User: The target is a host attachment family protein from Polymorphobacter, and the starting binder is a nanobody.
Target sequence: MQLAHGTIVAVADGEKLTLYRNGGSDSAPQLTAIGTPGVGNDNIASGGRHHSSSANPDDSQLVEDGHAGAVASLINKMALEGEIDALVVVAPPKTLGELRKHWHKVTEGKITGEVGKEMTGASVADIAAMLAKA
Starting nanobody, numbered sequentially like the target: QVQLQESGGGLVQPGGSLRLSCAASGSISSSSSMGWYRQVPGKERELVATILGSSPPFFADSARGRFTISRGNAKNTVYLQMNNLKPEDTAVYYCWSFSFRSRLPDTWGQGTQVTVSS

This is the structural model for those sequences.
Amino acid sequence: MQLAHGTIVAVADGEKLTLYRNGGSDSAPQLTAIGTPGVGNDNIASGGRHHSSSANPDDSQLVEDGHAGAVASLINKMALEGEIDALVVVAPPKTLGELRKHWHKVTEGKITGEVGKEMTGASVADIAAMLAKA
Amino acid sequence: QVQLQESGGGLVQPGGSLRLSCAASGSISSSSSMGWYRQVPGKERELVATILGSSPPFFADSARGRFTISRGNAKNTVYLQMNNLKPEDTAVYYCWSFSFRSRLPDTWGQGTQVTVSS
Repeated sequence: MQLAHGTIVAVADGEKLTLYRNGGSDSAPQLTAIGTPGVGNDNIASGGRHHSSSANPDDSQLVEDGHAGAVASLINKMALEGEIDALVVVAPPKTLGELRKHWHKVTEGKITGEVGKEMTGASVADIAAMLAKA
Repeated sequence: QVQLQESGGGLVQPGGSLRLSCAASGSISSSSSMGWYRQVPGKERELVATILGSSPPFFADSARGRFTISRGNAKNTVYLQMNNLKPEDTAVYYCWSFSFRSRLPDTWGQGTQVTVSS
């Protein structure tokens, strides 16, 4: 797939999010990580497994669903503030399905691609190579 | 065309502090995003901290709790305050900038060396 200059690539799963930006052209893309909810991990209170309620085993699914909601809320805020012109979402199919429940309409209008793959552990080079083939 | 110039690197003892500055020149706007990355020879450049537009700062896990990032009053400058420095923080630190509203390529500085050693 082609990545326009400035495209935000969100790579997520049930526990993690990493955002990348294409700072190059669509013919010579250059992905750079631009932020991780690592700082926002303390601020994504409902989505982290760090504070799972171990006294209630059924809460694991609620924590993962809450993570998708928190990811979408962060990305929705960026889109509403004019910080996203094009968005590609890379996540396992289950995570994609949960994210779709939470997109703001503005965010939905910015999505130019979705890839149903788990890539949160992949290098920038592997992500770029995968997107070039998609 | 935007140019970025880093300053404030140097040699510091473990537990010490440094403040890095990055000044942008040219046609950068106050709404531009800026950040700090670092690179150890033989390894990939890694994110340290960013300010994306008006959003709250992001920090890598290795920086969280020890580093802060802020904009200067003129908003064409970003600072990285590094506290409780460790030998593992030794790297070349690069400033990076882009504008969400610009079609120009993202801009990198030339880097400033930070060395944490006894």
Every structure and binding outcome discussed here comes from a structure prediction model, not from a measurement. Could you kindly advise me whether F98Y + D106F weakens or strengthens the binder's grip on the target?

Model: It weakens it, by a large predicted margin, so the start remains the incumbent. Both residues sit in CDR3. In the incumbent, F98 packs against the target's R21, while D106 forms a salt bridge with R21 and a backbone-to-backbone hydrogen bond with G23. The variant has no reliable modelled pose, so its new contacts can't be read. A likely factor is that F106 has no negative charge to offer R21, though the two changes aren't separated.

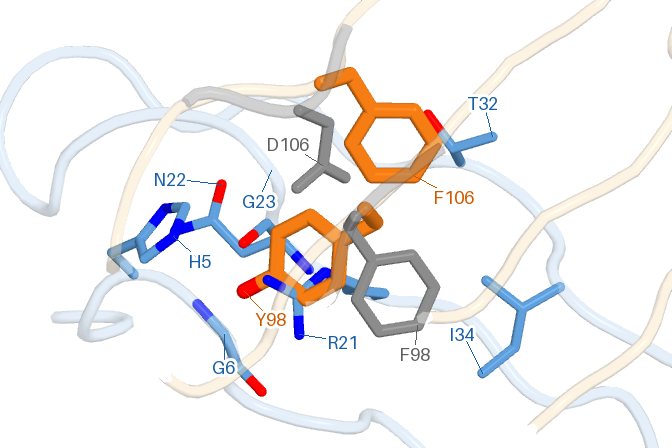
F98Y and D106F near target residues H5, R21 and G23, with the old side chains gray, the new ones orange and the target blue. These views use one predicted model apiece and draw its polar contacts as dashes; the description keeps to bonds found in a majority of the models.

User: Weaker or stronger: the binder with F58Y + F98W + P105N?

Model: Weaker, and predicted to be far so; the incumbent stays. F58, in CDR2, packs on the target's G35 and T36. F98 covers R21, and P105 only grazes H5 and G23. The model doesn't settle on a placement for this variant. Y58 and W98 both stay aromatic, so losing a ring can't be the reason, and the contacts don't show which change does the harm.

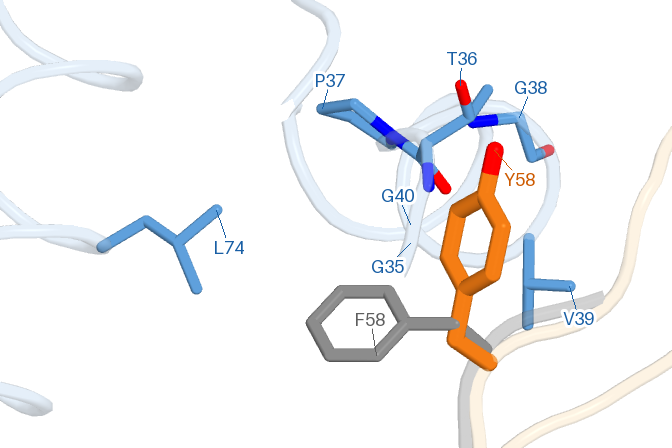
F58Y beside target residues G35, T36 and P37.

User: When comparing with the incumbent, could you kindly tell me if S54T + F58E + F100L has improved binding to the target?

Model: No, predicted binding has declined, plainly but less drastically than in the earlier variants. The incumbent is kept. In CDR2, S54 makes only slight contact with the target's E81 and E83, and F58 packs on G35 and T36. In CDR3, F100 packs on E83. No trustworthy pose emerges for the variant. E58 probably fits poorly, since it puts a charge where a greasy ring rested on uncharged residues.

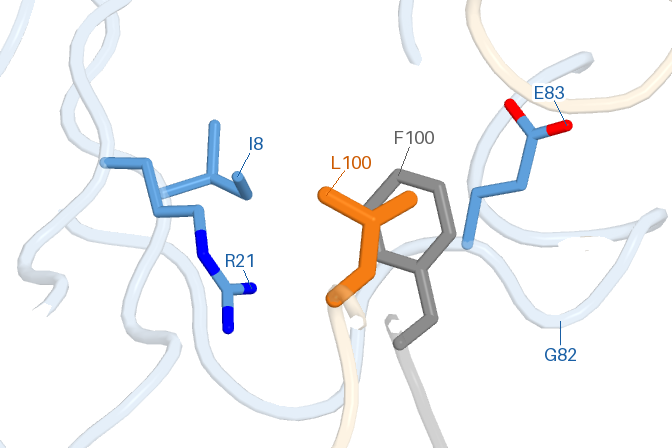
F100L near target residues R21, G82 and E83.

User: Does F98M + R103G + D106G weaken binding?

Model: Yes, the model expects a much weaker binder, and the incumbent holds. All three changes are in CDR3. F98 and D106 both engage the target's R21, D106 also pairs with G23 through its backbone, and R103 lightly touches H5. The variant's pose is too uncertain to read. G106 has no side chain to answer R21's charge, which may be part of the loss.

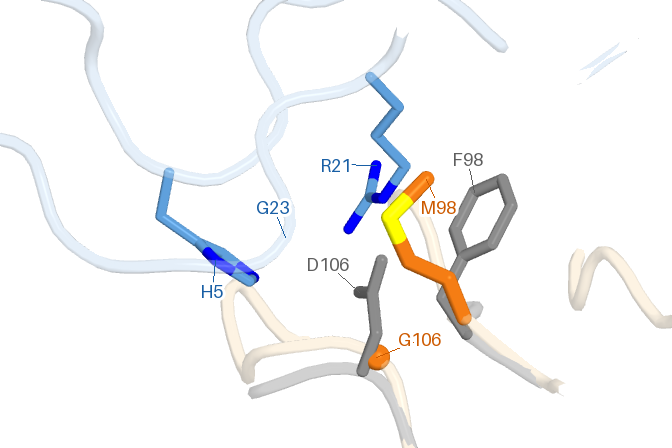
F98M and D106G around target residues H5, R21 and G23.

User: If the T50Q + S54L + F98M variant were made, would it lose grip on the target?

Model: Yes, its grip is predicted to loosen greatly, so nothing is carried forward. In CDR2, T50's side chain hydrogen-bonds to the backbone of the target's I34, and S54 sits at the edge of E81 and E83. F98 packs on R21 from CDR3. Again there is no dependable pose. One plausible cost is L54, a greasy side chain placed near two acidic ones.

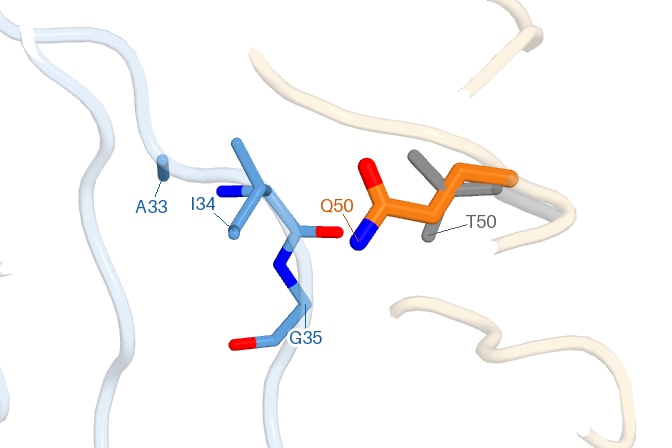
T50Q near target residues A33, I34 and G35.

User: Could you kindly advise me whether F59Y + L104I + D106K weakens or strengthens the grip?

Model: It weakens it, with a large predicted drop, and the incumbent is unchanged. F59, in CDR2, has no steady contact with the target. L104, in CDR3, gives a backbone hydrogen bond to H5, and D106 holds R21 and G23. The variant can't be placed with confidence. K106 is the likeliest problem, because it sets a positive charge facing the target's positive R21.

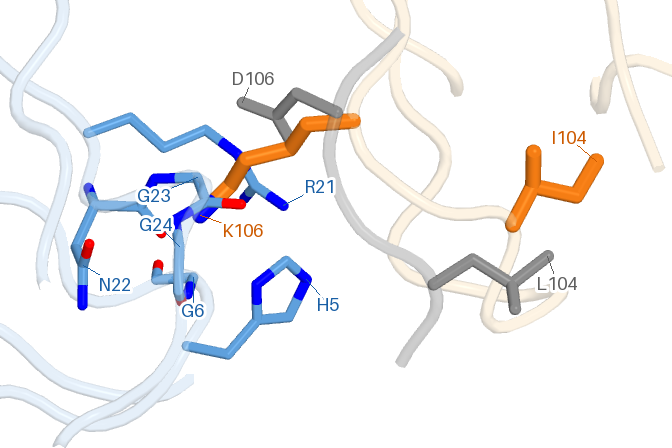
L104I and D106K near target residues H5, R21 and G23.

User: Weaker or stronger: the binder with S33F + F100M + P105E?

Model: Stronger, by a plain predicted margin. All three changes are carried forward into a new incumbent. S33, in CDR1, had no steady contact, whereas F33 packs on the target's I34 and P37. F100 packed on E83 alone, and M100 packs on E83, I84 and D85. E105 touches nothing steadily, and P105 barely did. The pose shifts too: F58, F59 and R64 all gain contacts with N41, while L52 leaves I34. The large ring of F33 on greasy neighbors probably helps, but the three changes came together.

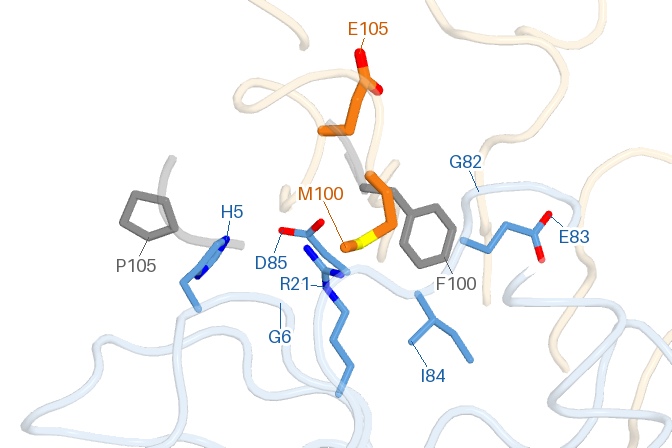
F100M and P105E near target residues R21, E83, I84 and D85.

User: When comparing with this new incumbent, could you kindly tell me if L52I + P57L has improved binding to the target?

Model: No, predicted binding has declined sharply, and the incumbent stays. Both residues are in CDR2. L52 now packs on the target's P37, and P57 shares a backbone-to-backbone hydrogen bond with N41. The variant yields no clear pose. Both replacements are greasy, like the originals, so the contacts don't explain so large a fall.

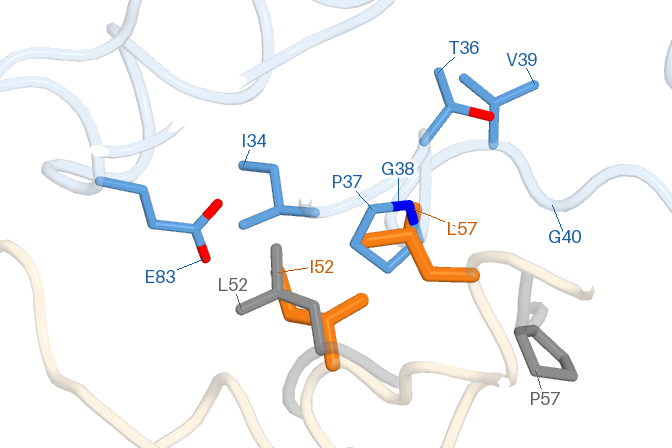
L52I and P57L near target residues P37, G38 and V39.

User: Does S55I + R101K weaken binding?

Model: Yes, by a wide predicted margin, so neither change is kept. S55, in CDR2, packs on the target's G38, and R101, in CDR3, just brushes E81. No firm pose is modelled. K101 keeps the positive charge, so suspicion falls more on I55, which swaps a small polar side chain for a bulky greasy one. That remains an inference.

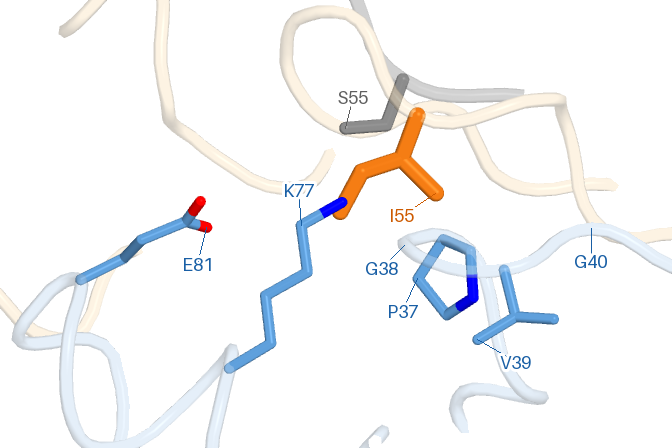
S55I near target residues P37, G38 and V39.

User: If the S55G + F58L + R101V variant were made, would it lose grip on the target?

Model: Yes, its grip is expected to loosen greatly, and the incumbent holds. S55 packs on the target's G38, F58 now packs on G35, T36 and N41, and R101 skims E81. The model finds no reliable placement. G55 and L58 both offer less surface than the originals, and V101 drops a positive charge near an acid. Any of these could contribute.

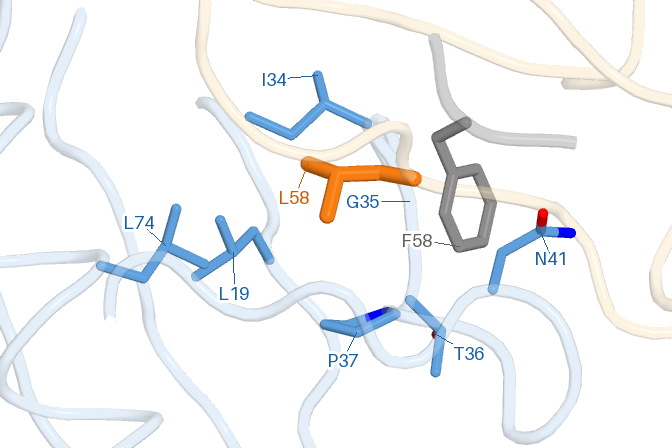
F58L near target residues G35, T36 and N41.

User: Could you kindly advise me whether M100H + L104Q weakens or strengthens the grip?

Model: It strengthens it, plainly, by prediction. Both changes are carried forward, giving another incumbent. M100 packed on the target's E83, I84 and D85. H100 keeps E83 and D85 and adds a hydrogen bond to D85. Position 104 has no steady contact before or after. In the shifted pose, R101 forms a salt bridge with E83, while T50 loses its hold on I34 and F58 trades T36 for G40. A polar side chain at 100 probably suits this acidic edge better than a greasy one.

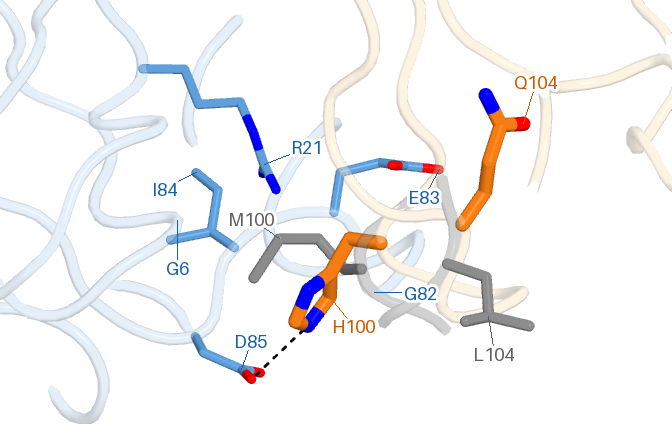
M100H and L104Q near target residues R21, E83, I84 and D85.

User: Weaker or stronger: the binder with S55A + D106E?

Model: Weaker, with a large predicted loss; the incumbent stays. S55 packs on the target's G38. D106 now hydrogen-bonds to H5 as well as pairing with R21. The variant's pose is unresolved. E106 keeps the negative charge, so charge alone doesn't appear to be enough. Its extra length may matter, or A55's missing hydroxyl may.

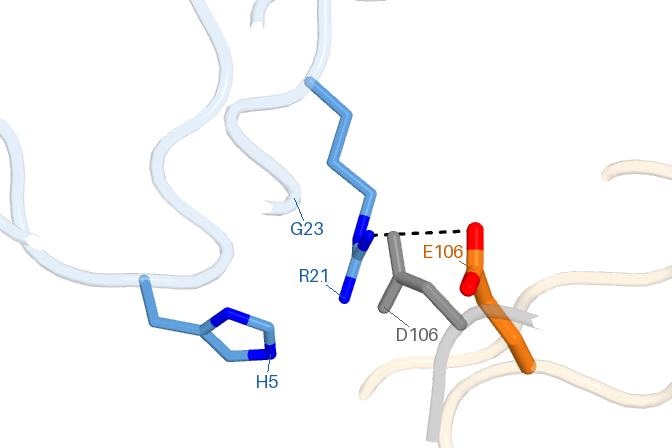
D106E near target residues H5, R21 and G23.

User: When comparing with the incumbent, could you kindly tell me if L52I + P56K + H100M has improved binding to the target?

Model: No, predicted binding has declined, plainly rather than drastically, and the incumbent is kept. This variant does have readable contacts. I52 still packs on the target's P37, and K56 still packs on V39 while gaining a backbone-to-backbone hydrogen bond with G38. T50 and S55 also gain hydrogen bonds, to the backbones of I34 and G38. Against that, M100 keeps only E83, losing D85 and its hydrogen bond, and R101 no longer packs on E83. The weaker hold on the acidic edge may outweigh the gains.

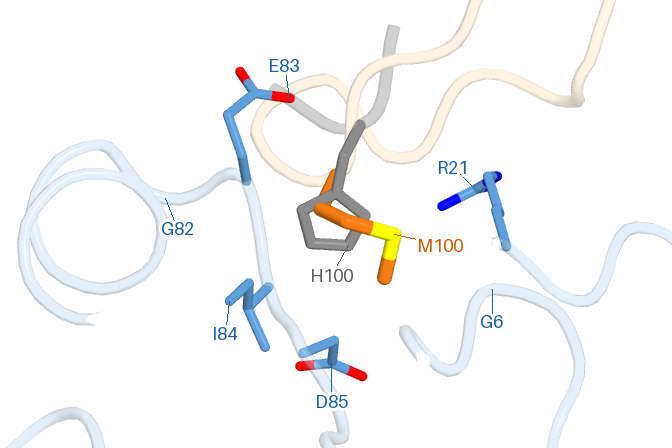
H100M near target residues G82, E83 and D85.

User: Does F58M + E105R + D106G weaken binding?

Model: Yes, the predicted loss is large, and the incumbent remains. F58 packs on the target's G35, G40 and N41, whereas M58 reaches G35 and P37. R105 gains a hydrogen bond to Q30 where E105 had no steady contact. G106 scarcely meets R21, so D106's salt bridge and its hydrogen bond to H5 are gone. L52 and S55 also lose their packing as the pose moves. The lost charge pairing is a probable cause, but not an isolated one.

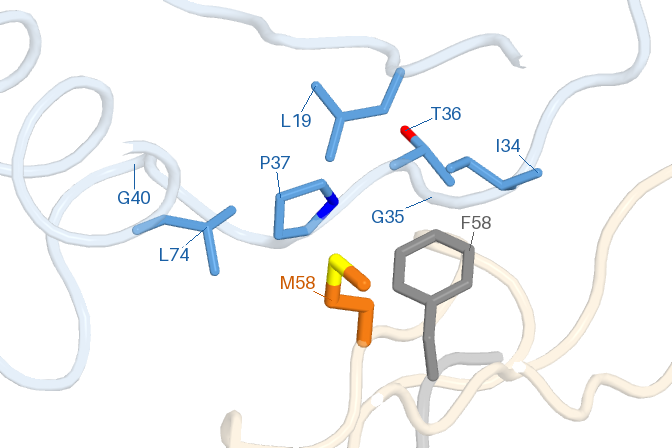
F58M near target residues G35, P37 and G40.

User: If the P56K + R103D variant were made, would it lose grip on the target?

Model: Yes, its grip is predicted to loosen greatly, so the incumbent stands. P56 packs on the target's V39, while K56 packs on G38 instead. Position 103 has no steady contact either way. The pose shifts, and S55 loses G38, F58 loses G40 and H100 loses its hydrogen bond to D85. A long charged side chain may suit greasy V39 less well than proline does.

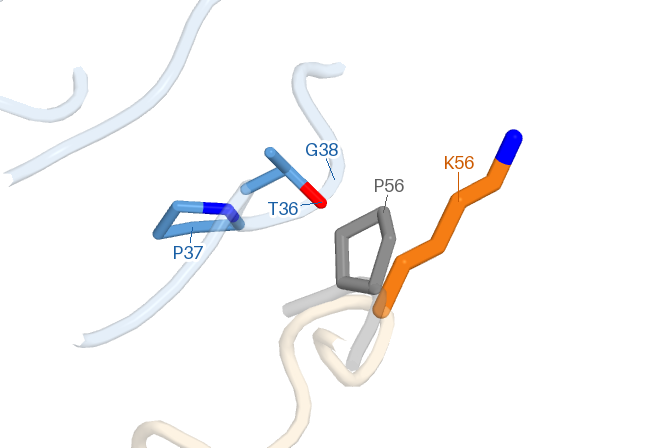
P56K near target residues T36, P37 and G38.

User: Which design stands best overall, and what does this target want from a binder?

Model: The best is the start with S33F + F100H + L104Q + P105E, predicted to bind far more strongly than the start itself.
Final sequence: QVQLQESGGGLVQPGGSLRLSCAASGSISSSSFMGWYRQVPGKERELVATILGSSPPFFADSARGRFTISRGNAKNTVYLQMNNLKPEDTAVYYCWSFSHRSRQEDTWGQGTQVTVSS

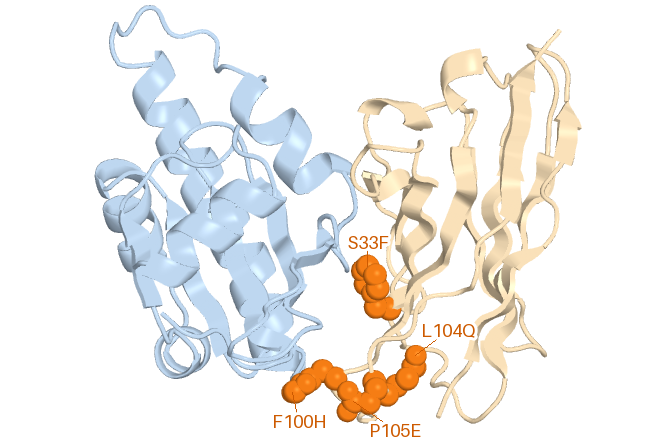
The whole final complex, with the target pale blue, the binder pale orange and the changed side chains as orange spheres.

The predictions favor three kinds of contact. First, an acid at 106 to pair with the target's R21: D106 stays throughout, and F, G, K and even E all come in losing variants. Second, aromatic rings: F33 on I34 and P37, F58 along G35, G40 and N41, and F98 on R21 and I34. Third, polar or positive CDR3 side chains at the acidic edge, with H100 meeting E83 and D85 and R101 pairing with E83.

In CDR2, the predictions favor keeping S55 small and polar against G38, and P56 on V39. They advise against a positive charge facing R21, and against giving up the ring at 58 or 98, though Y58, Y98 and W98 also sit in losing variants. Most changes were tested in groups, so these lessons are tentative for any single position. Q104 and E105 touch nothing steadily, and their own share of the gain is unknown.